# Mutations in a minibinder against a Myxococcota DUF1883 protein

The starting design was a 94-residue minibinder, placed with its second and third helices against a DUF1883 domain-containing protein from Myxococcota. The target sequence may represent a single domain of that protein. All structures and binding effects described here were computed, and none was measured.

Target: MSDSVFKIECGPLSSVVVEMIGSAANVLVVDWNNLQNYRRGGTVRHLGGFYKQSPAVFRPGAGDWYVIVNSTGRTRASVSVRG

Starting design: MKKITKKERKELKKVFKGLKKDFKKFLRLRRKYPKLFRKNGLKVSQLNIQYEQAYENYKNAKDKEDYEASIKRFRDAGRHFRKFNRLIEREAKR

Modelled complex:
Amino acid sequence: MSDSVFKIECGPLSSVVVEMIGSAANVLVVDWNNLQNYRRGGTVRHLGGFYKQSPAVFRPGAGDWYVIVNSTGRTRASVSVRG
Amino acid sequence: MKKITKKERKELKKVFKGLKKDFKKFLRLRRKYPKLFRKNGLKVSQLNIQYEQAYENYKNAKDKEDYEASIKRFRDAGRHFRKFNRLIEREAKR
């Protein structure tokens, strides 16, 4: 099982592009409060879900966001912000 | 896109039932040892996400790509739950 967290900053029209190599993964986009909930075992509100293919693309709106990549196998991920 | 066969749907259900059994034990252990679960909060969240998304995948699986990914995912998730459940049981004996 692998788990990675990426901090990103988005403008109002930004796209978040998550590229993955390896096993399919859960890709979740959360705010800071929900990242803390994730770390302490609480309820997590998120965008995203399970992705079999790369890339996963999101438009969360302006702000600081955190991308969680959670895989049952081995997955290597990269996150970029475009626009 | 090719749809999964009746045989594949039956196997998918069988493997998911195995994962569900492991998750039910996880829930029983959570009720019995809430402090141990809080101590392991990050891992608990990781496992909850694994099951949440496996359940969504199981409900929505309709094609061959979904079938193969789902089987592997359910088996891998089940292994992680069993490892965690054993850890909790060992810690509870100390």
């Amino acid at each position: 099982m692998s788990d990675s967290v990426f901090k990103i900053e988005c403008g109002p029209l930004s796209s978040v592009v998550v590229e993955m190599i390896g096993s399919a993964a859960n890709v979740l986009v959360v705010d800071w409060n929900n990242l803390q909930n994730y770390r302490r075992g609480g309820t997590v509100r998120h965008l995203g879900g399970f992705y079999k293919q790369s890339p996963a693309v999101f438009r969360p709106g302006a702000g600081d966001w955190y991308v969680i990549v959670n895989s049952t196998g081995r997955t290597r991920a990269s996150v970029s912000v475009r626009g | 896109m090719k749809k999964i066969t009746k045989k594949e749907r039956k196997e998918l259900k069988k493997v998911f039932k195995g994962l569900k059994k492991d998750f039910k034990k996880f829930l029983r252990l959570r009720r019995k040892y809430p402090k141990l679960f809080r101590k392991n909060g990050l891992k608990v969240s990781q496992l909850n996400i694994q099951y949440e998304q496996a359940y969504e995948n199981y409900k929505n699986a309709k094609d061959k790509e979904d079938y193969e990914a789902s089987i592997k995912r359910f088996r891998d998730a089940g292994r992680h739950f069993r490892k965690f459940n054993r850890l909790i049981e060992r810690e509870a004996k100390r």

On helix 2, binder Gly41, Leu42 and Ser45 met the target's Tyr38–Gly41 segment, Ile49 lay on target Asn26 and Leu28, and Gln53 reached target Gly49 and Phe50. On helix 3, binder Asp66 paired with target Lys52, while Arg73, Asp76 and His80 spanned the surface from target Phe50 to Thr72 and Met1. All mutations below were in the binder, and each variant was compared with the working design, the best found up to that point.

## Q50N

Q50N was predicted to bind better and became the working design. On helix 2, Gln50 had packed against target Met1 and Thr72 and hydrogen-bonded to Asn70. Asn50, one methylene shorter, kept only the Met1 contact. Other interactions also disappeared, including the salt bridge from binder Asp66 to target Lys52, so the contacts did not explain the gain.

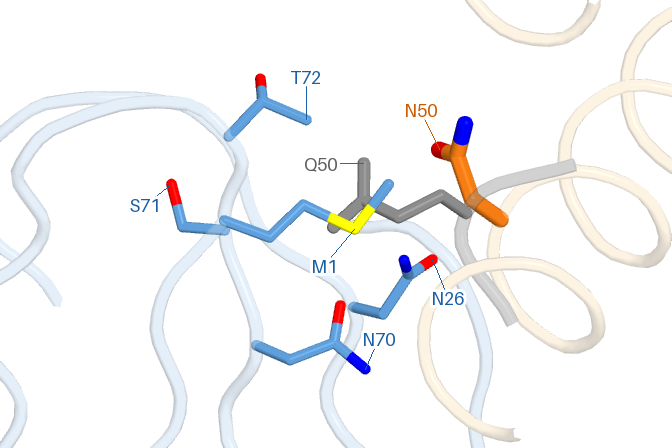
Q50N beside target Met1, Asn70 and Thr72, with the old side chain in gray, the new one in orange and target residues in blue. Dashes in these pictures mark polar contacts in a single prediction; a bond that most other predictions lack is treated as absent in the text.

## I49V

The I49V variant ranked far lower and was discarded. Ile49 had rested on target Asn26 and Leu28, both strand residues, and the valine variant could not be placed reliably on the target. Valine keeps the branching but lacks one carbon, which suggested that this patch needed isoleucine's reach.

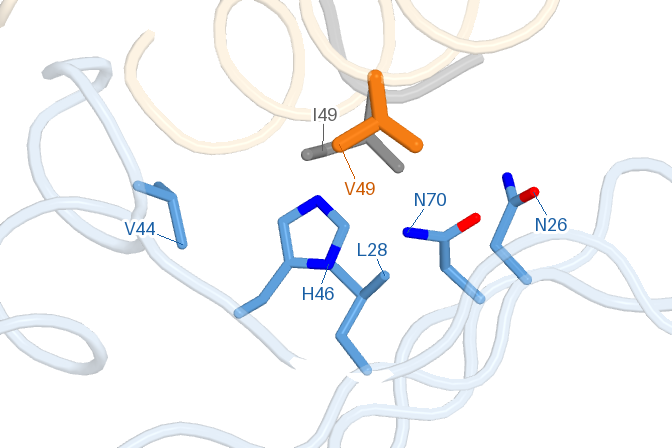
I49V near target Asn26, Leu28 and Asn70.

## Q53G+N57A

Together, Q53G+N57A ranked higher, and both helix 2 mutations were carried forward. Binder Gln53 had packed on target Gly49 and hydrogen-bonded to the Phe50 backbone, whereas Gly53 only grazed Asn26 and Phe50. Ala57 settled against Phe50, which Asn57 had scarcely reached.

Binder Glu56 took over the Gly49 contact and the backbone bond and also packed on Phe50, although binder Ser45 lost its bond to target Gly41. Smaller side chains may have let the helix approach this loop more closely, but neither mutation was tested alone.

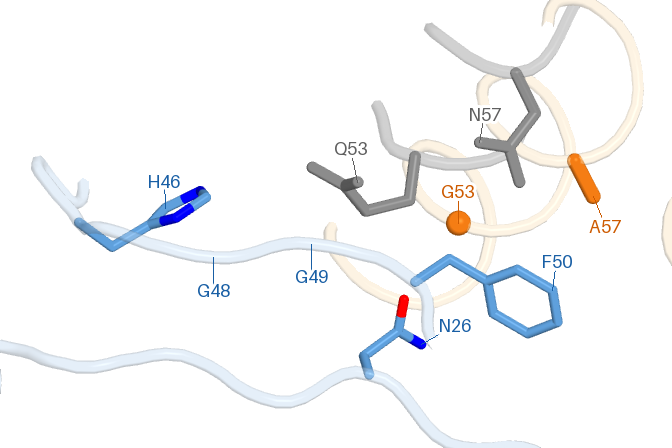
Q53G+N57A with target Asn26, Gly49 and Phe50.

## D66A+R73K

D66A+R73K was predicted to bind much worse and was dropped. In the working design, Asp66 again formed its salt bridge with target Lys52, and Arg73 lay against target Phe50. Alanine removed the charge for that bridge, and lysine lacked arginine's flat guanidinium group. With no dependable binding pose, the loss could not be divided between these helix 3 changes.

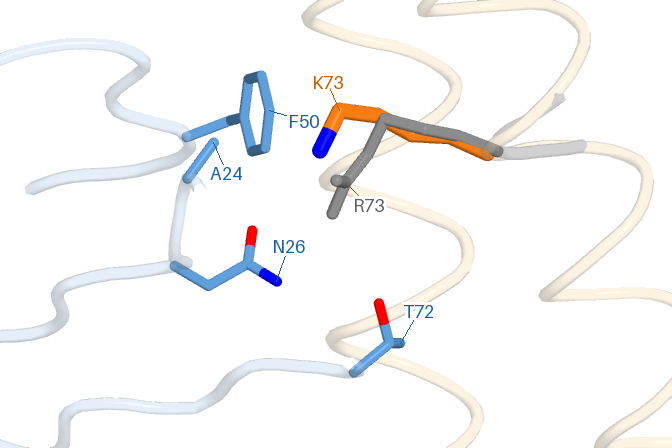
R73K near target Asn26, Phe50 and Thr72, with the variant superposed on the earlier design's pose.

## S45E

With S45E, the design ranked far lower, and serine was retained. Ser45, on helix 2, had packed against target Tyr38 and hydrogen-bonded to its backbone. The variant's placement was uncertain, but a long, charged glutamate probably fitted poorly so close to the end of the target helix.

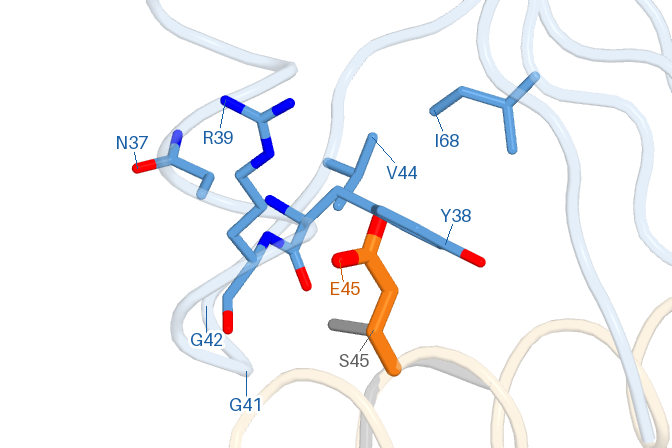
S45E near target Tyr38, Gly41 and Gly42, with the variant overlaid on the earlier design's pose.

## R38H+G53A

Predicted binding was much worse for R38H+G53A, and neither mutation was kept. Binder Arg38 had only brushed target Arg40, and Gly53 had sat lightly over target Asn26 and Phe50. No convincing complex emerged. An added methyl at position 53 might have obstructed close approach, but its effect could not be separated from that of His38.

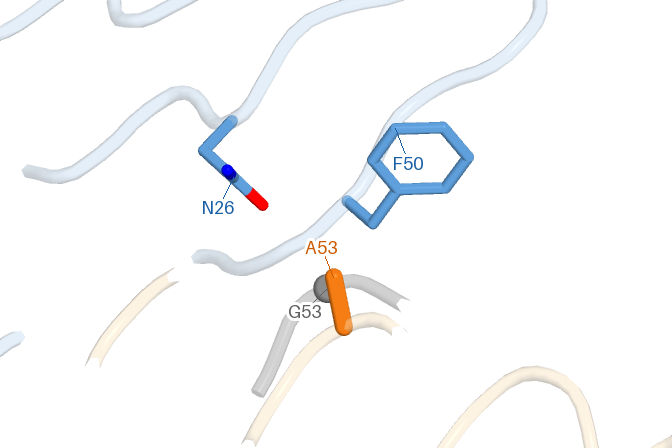
G53A beside target Asn26 and Phe50.

## G41P+S45N

The G41P+S45N variant ranked far below the working design and was set aside. Binder Gly41 had made a main-chain hydrogen bond with the target's own Gly41, next to where Ser45 met target Tyr38. Proline has no backbone NH and asparagine is bulkier than serine, so either could have disturbed this close fit. The pose was too uncertain to show how.

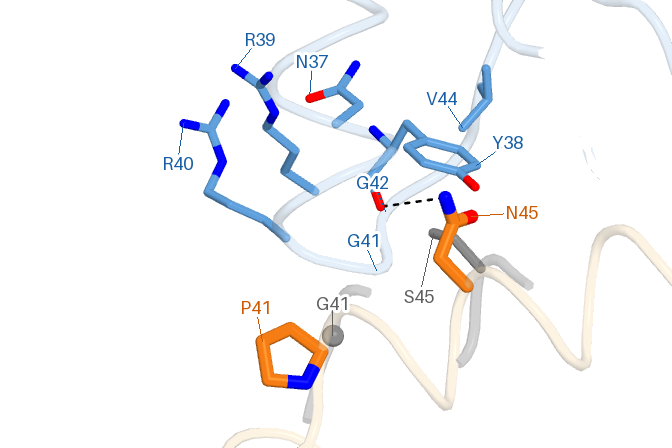
G41P+S45N along the target segment from Asn37 to Gly42.

## E56H

E56H was predicted to bind worse, so Glu56 stayed. The glutamate had packed on target Gly49 and Phe50 and hydrogen-bonded to the Phe50 backbone. Histidine made only glancing contact with either residue. Its shorter, stiffer side chain seemed less able to follow the loop and reach the backbone.

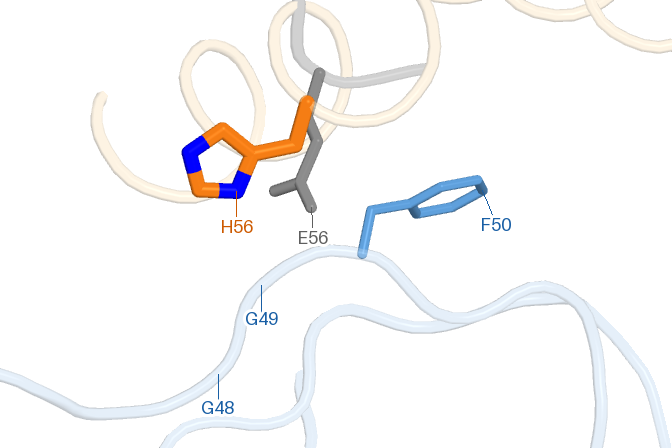
E56H next to target Gly48, Gly49 and Phe50.

## G41P

On its own, G41P ranked lower and was rejected. Pro41 packed on target Arg40 but gave up the main-chain bond to target Gly41, and binder Leu42 lost its main-chain bond to target Arg39. New hydrogen bonds from binder Ser45 to target Gly41 and from binder Asn50 to target Asn26 apparently did not compensate. The loss was smaller than with G41P+S45N, suggesting that Asn45 had added a penalty.

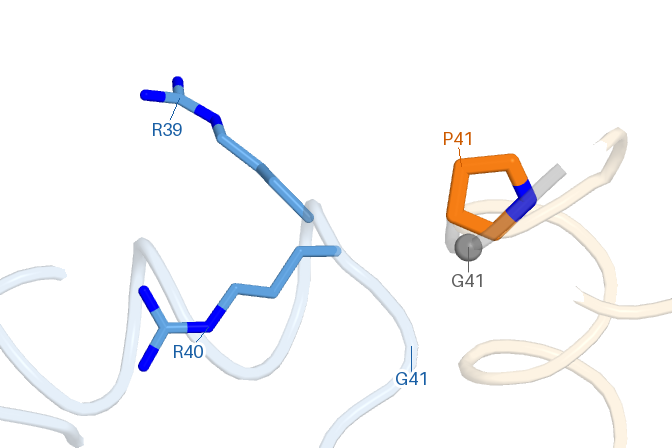
G41P beside target Arg39, Arg40 and Gly41.

## E56V

Valine at position 56 was predicted to bind worse than glutamate and was not adopted. It still packed on target Phe50 but lost the Gly49 contact and, having no polar group, the bond to the Phe50 backbone. As with histidine, the result pointed to a need for both length and a hydrogen-bonding tip.

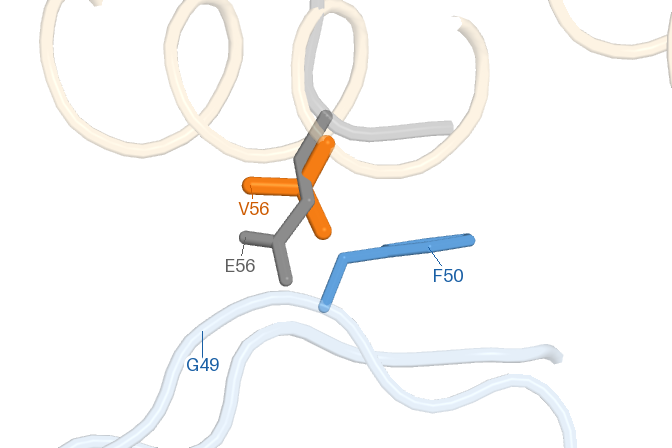
E56V against target Gly49 and Phe50.

## R73Q

R73Q ranked higher and joined the working design. Gln73 preserved arginine's packing on target Phe50 and added a hydrogen bond to Thr72, so a neutral amide appeared well suited to linking these loops. Elsewhere, binder Glu65 bonded to target Gln53, Asp66 packed on target Lys52, and Ser45 regained its bond to the target Gly41 backbone.

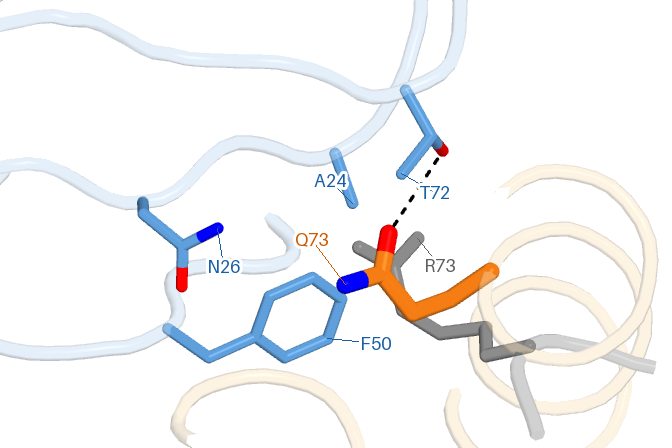
R73Q among target Ala24, Asn26, Phe50 and Thr72.

## S45G

The S45G variant was predicted to bind far better and became the working design. Ser45 had packed on target Tyr38 and hydrogen-bonded to the backbones of Tyr38 and Gly41, while glycine hardly touched either. Its neighbors stepped in: binder Asn48 bonded to the target Gly41 backbone, and Ile49 packed on Tyr38. Room for the helix to settle was probably worth more than serine's bonds, consistent with the poor rankings of the Glu45 and Asn45 variants.

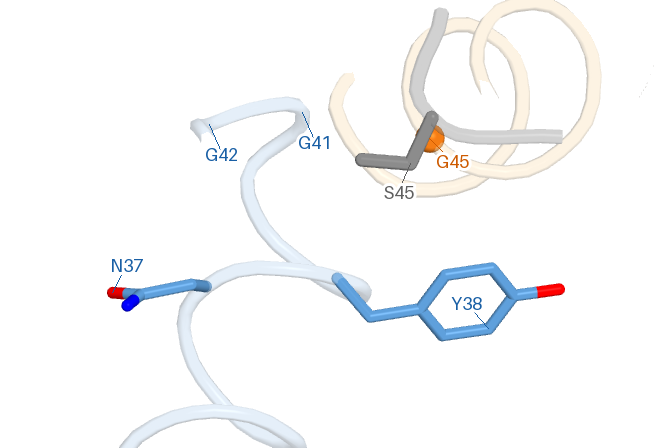
S45G near target Asn37, Tyr38, Gly41 and Gly42.

## E56Q

E56Q ranked far lower, leaving glutamate in place. Gln56 kept the Gly49 contact and the bond to the backbone of target Phe50 but no longer packed on that residue. Binder Asn50 lost its packing and Gln73 its hydrogen bond at target Thr72, which bonded to binder Asp76 instead. Asp66 also stopped packing on target Lys52. How so conservative a substitution caused these distant shifts was unclear.

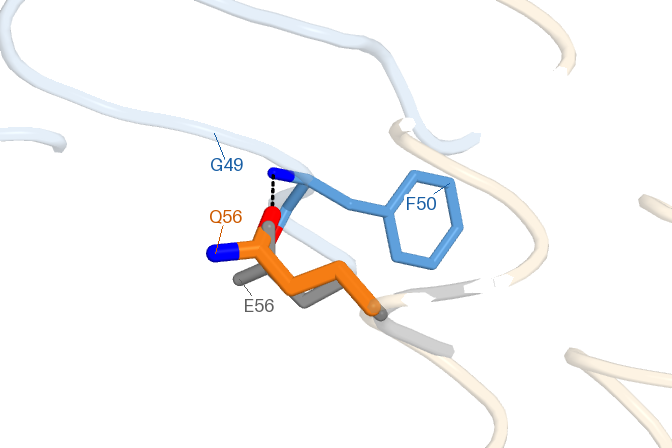
E56Q alongside target Gly49 and Phe50.

## R94Q

Much worse binding was predicted for R94Q, which was discarded. Neither residue at the binder's C terminus made lasting contact with the target. As with E56Q, binder Asp76 gained a bond to target Thr72, while packing of Asn50 on Thr72 and of Asp66 on target Lys52 was lost. No local interaction accounted for the drop.

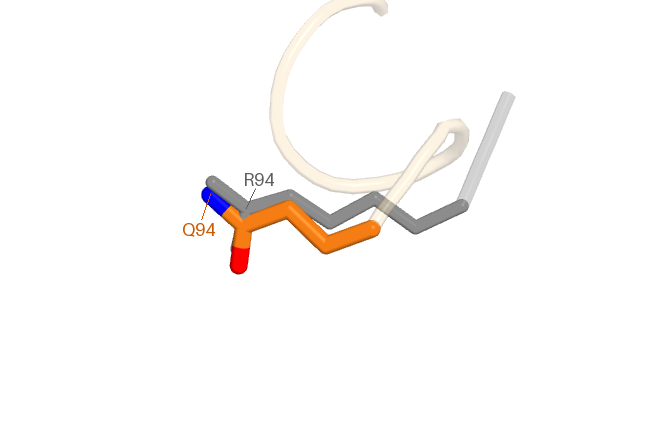
R94Q, with no target residue near enough to be shown.

## Y67H

Y67H ranked far lower, and tyrosine was retained. This helix 3 position had no consistent target contact with either side chain. The shifts seen with R94Q recurred, and binder Gln73 also lost its bond to target Thr72. Similar changes after unrelated mutations suggested an easily perturbed modelled pose more than a specific role for Tyr67.

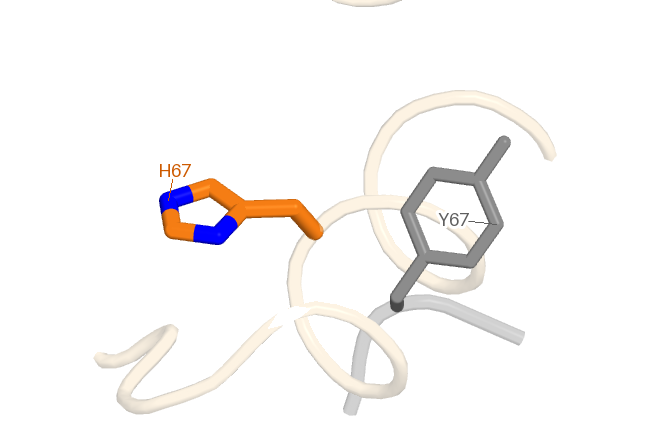
Y67H, with no target residue within drawing range.

## H80Y

The H80Y variant was predicted to bind better and was carried forward. On helix 3, His80 had packed on target Met1 and Thr72 and hydrogen-bonded to the Thr72 backbone. Tyr80 kept all of this and added a bond to the Met1 backbone. The longer aromatic side chain with its hydroxyl probably spanned the target's N terminus and the Thr72 loop more effectively.

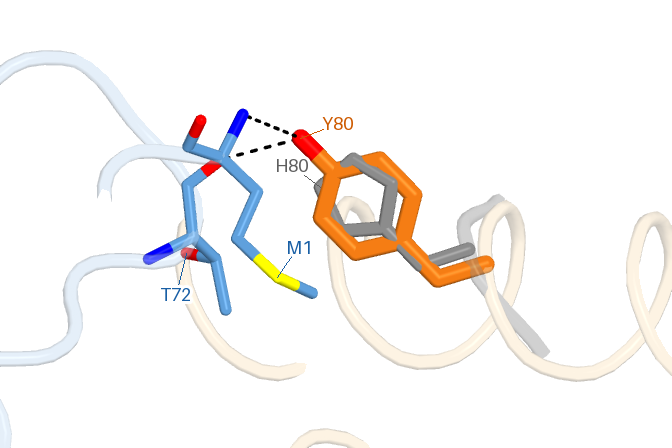
H80Y with target Met1 and Thr72.

## E56Q in the Tyr80 background

This time, E56Q ranked about level with the working design, which kept Glu56. Gln56 reproduced glutamate's packing on target Gly49 and Phe50 and its backbone bond, and binder Asp63 gained a salt bridge with target Lys52. The negative charge at position 56 therefore seemed dispensable here, and the earlier penalty appeared to depend on the surrounding design.

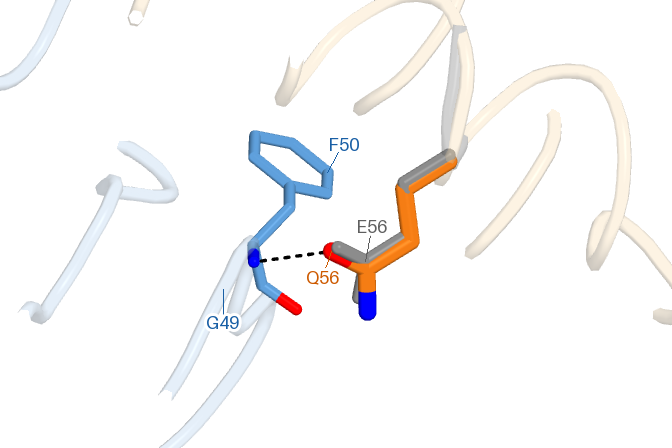
E56Q in the Tyr80 background, beside target Gly49 and Phe50.

## N50I

Predicted binding was essentially unchanged by N50I, and asparagine remained. In the working design, Asn50 hydrogen-bonded to target Asn70 and packed on Thr72. Ile50 traded the bond for packing along Asn70, Ser71 and Thr72, and binder Ile49 gained packing on target Asn26. Nonpolar contact apparently offset the lost bond, so compact size may have mattered more than polarity.

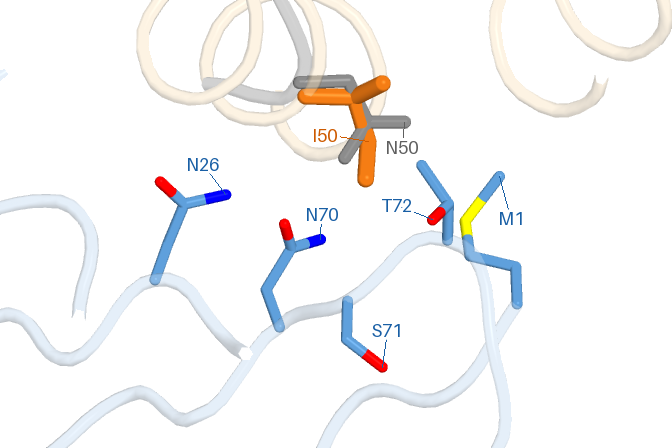
N50I near target Asn70, Ser71 and Thr72.

## Q73K

Q73K was predicted to bind far worse and was not kept. Gln73 had packed between target Phe50 and Thr72 and hydrogen-bonded to the latter, whereas the lysine variant had no well-defined pose. Both arginine and glutamine end in planar groups that can lie against an aromatic ring, which may explain why they fared better than lysine. Lys73 could thus also have contributed to the D66A+R73K result.

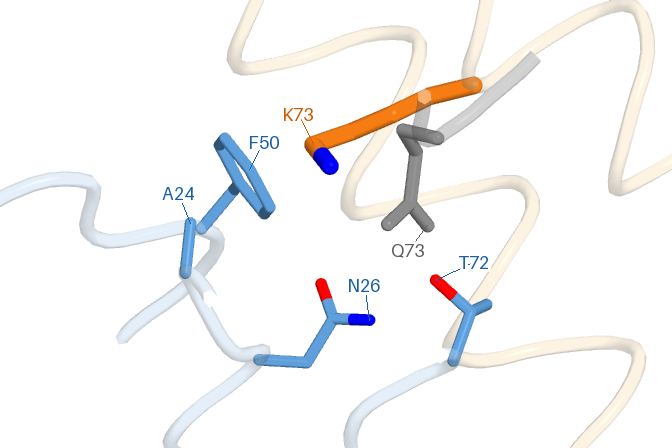
Q73K near target Asn26, Phe50 and Thr72.

## Final design

The best design overall carried S45G+Q50N+Q53G+N57A+R73Q+H80Y. It was predicted to bind far better than the starting design, and its interface was modelled with confidence.

Final design: MKKITKKERKELKKVFKGLKKDFKKFLRLRRKYPKLFRKNGLKVGQLNINYEGAYEAYKNAKDKEDYEASIKQFRDAGRYFRKFNRLIEREAKR

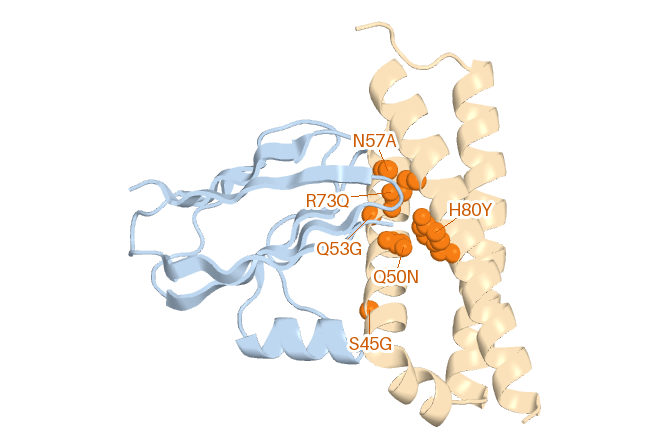
The final complex, with the target in pale blue, the binder in pale orange and side chains that differ from the start as orange spheres.

## What the predictions favored at this target

Along binder helix 2, the predictions favored a close fit. Gly41 and Leu42 made main-chain bonds to target Gly41 and Arg39, and glycine was preferred at position 45, where Asn48 and Ile49 took over the nearby contacts. Position 49 called for isoleucine's nonpolar reach over target Leu28, Tyr38 and Asn70, and position 50 accepted a compact polar or nonpolar residue. Small side chains at 53 and 57 were favored as a pair, with a long hydrogen-bonding residue at 56 reaching the target Phe50 backbone. Glutamate served there in every background, glutamine only alongside Tyr80.

On helix 3, the predictions favored glutamine at 73, between target Phe50 and Thr72, and tyrosine at 80, between target Met1 and Thr72. The final design also retained bonds from binder Gln46, Glu52 and Asp66 to target Asp3, His46 and Lys52, respectively, although their individual importance was not isolated.

The binder substitutions to avoid were proline at 41, side chains larger than serine at 45, valine at 49, histidine or valine at 56, and lysine at 73. Y67H and R94Q also ranked far lower, so positions away from the interface could not be assumed free to vary.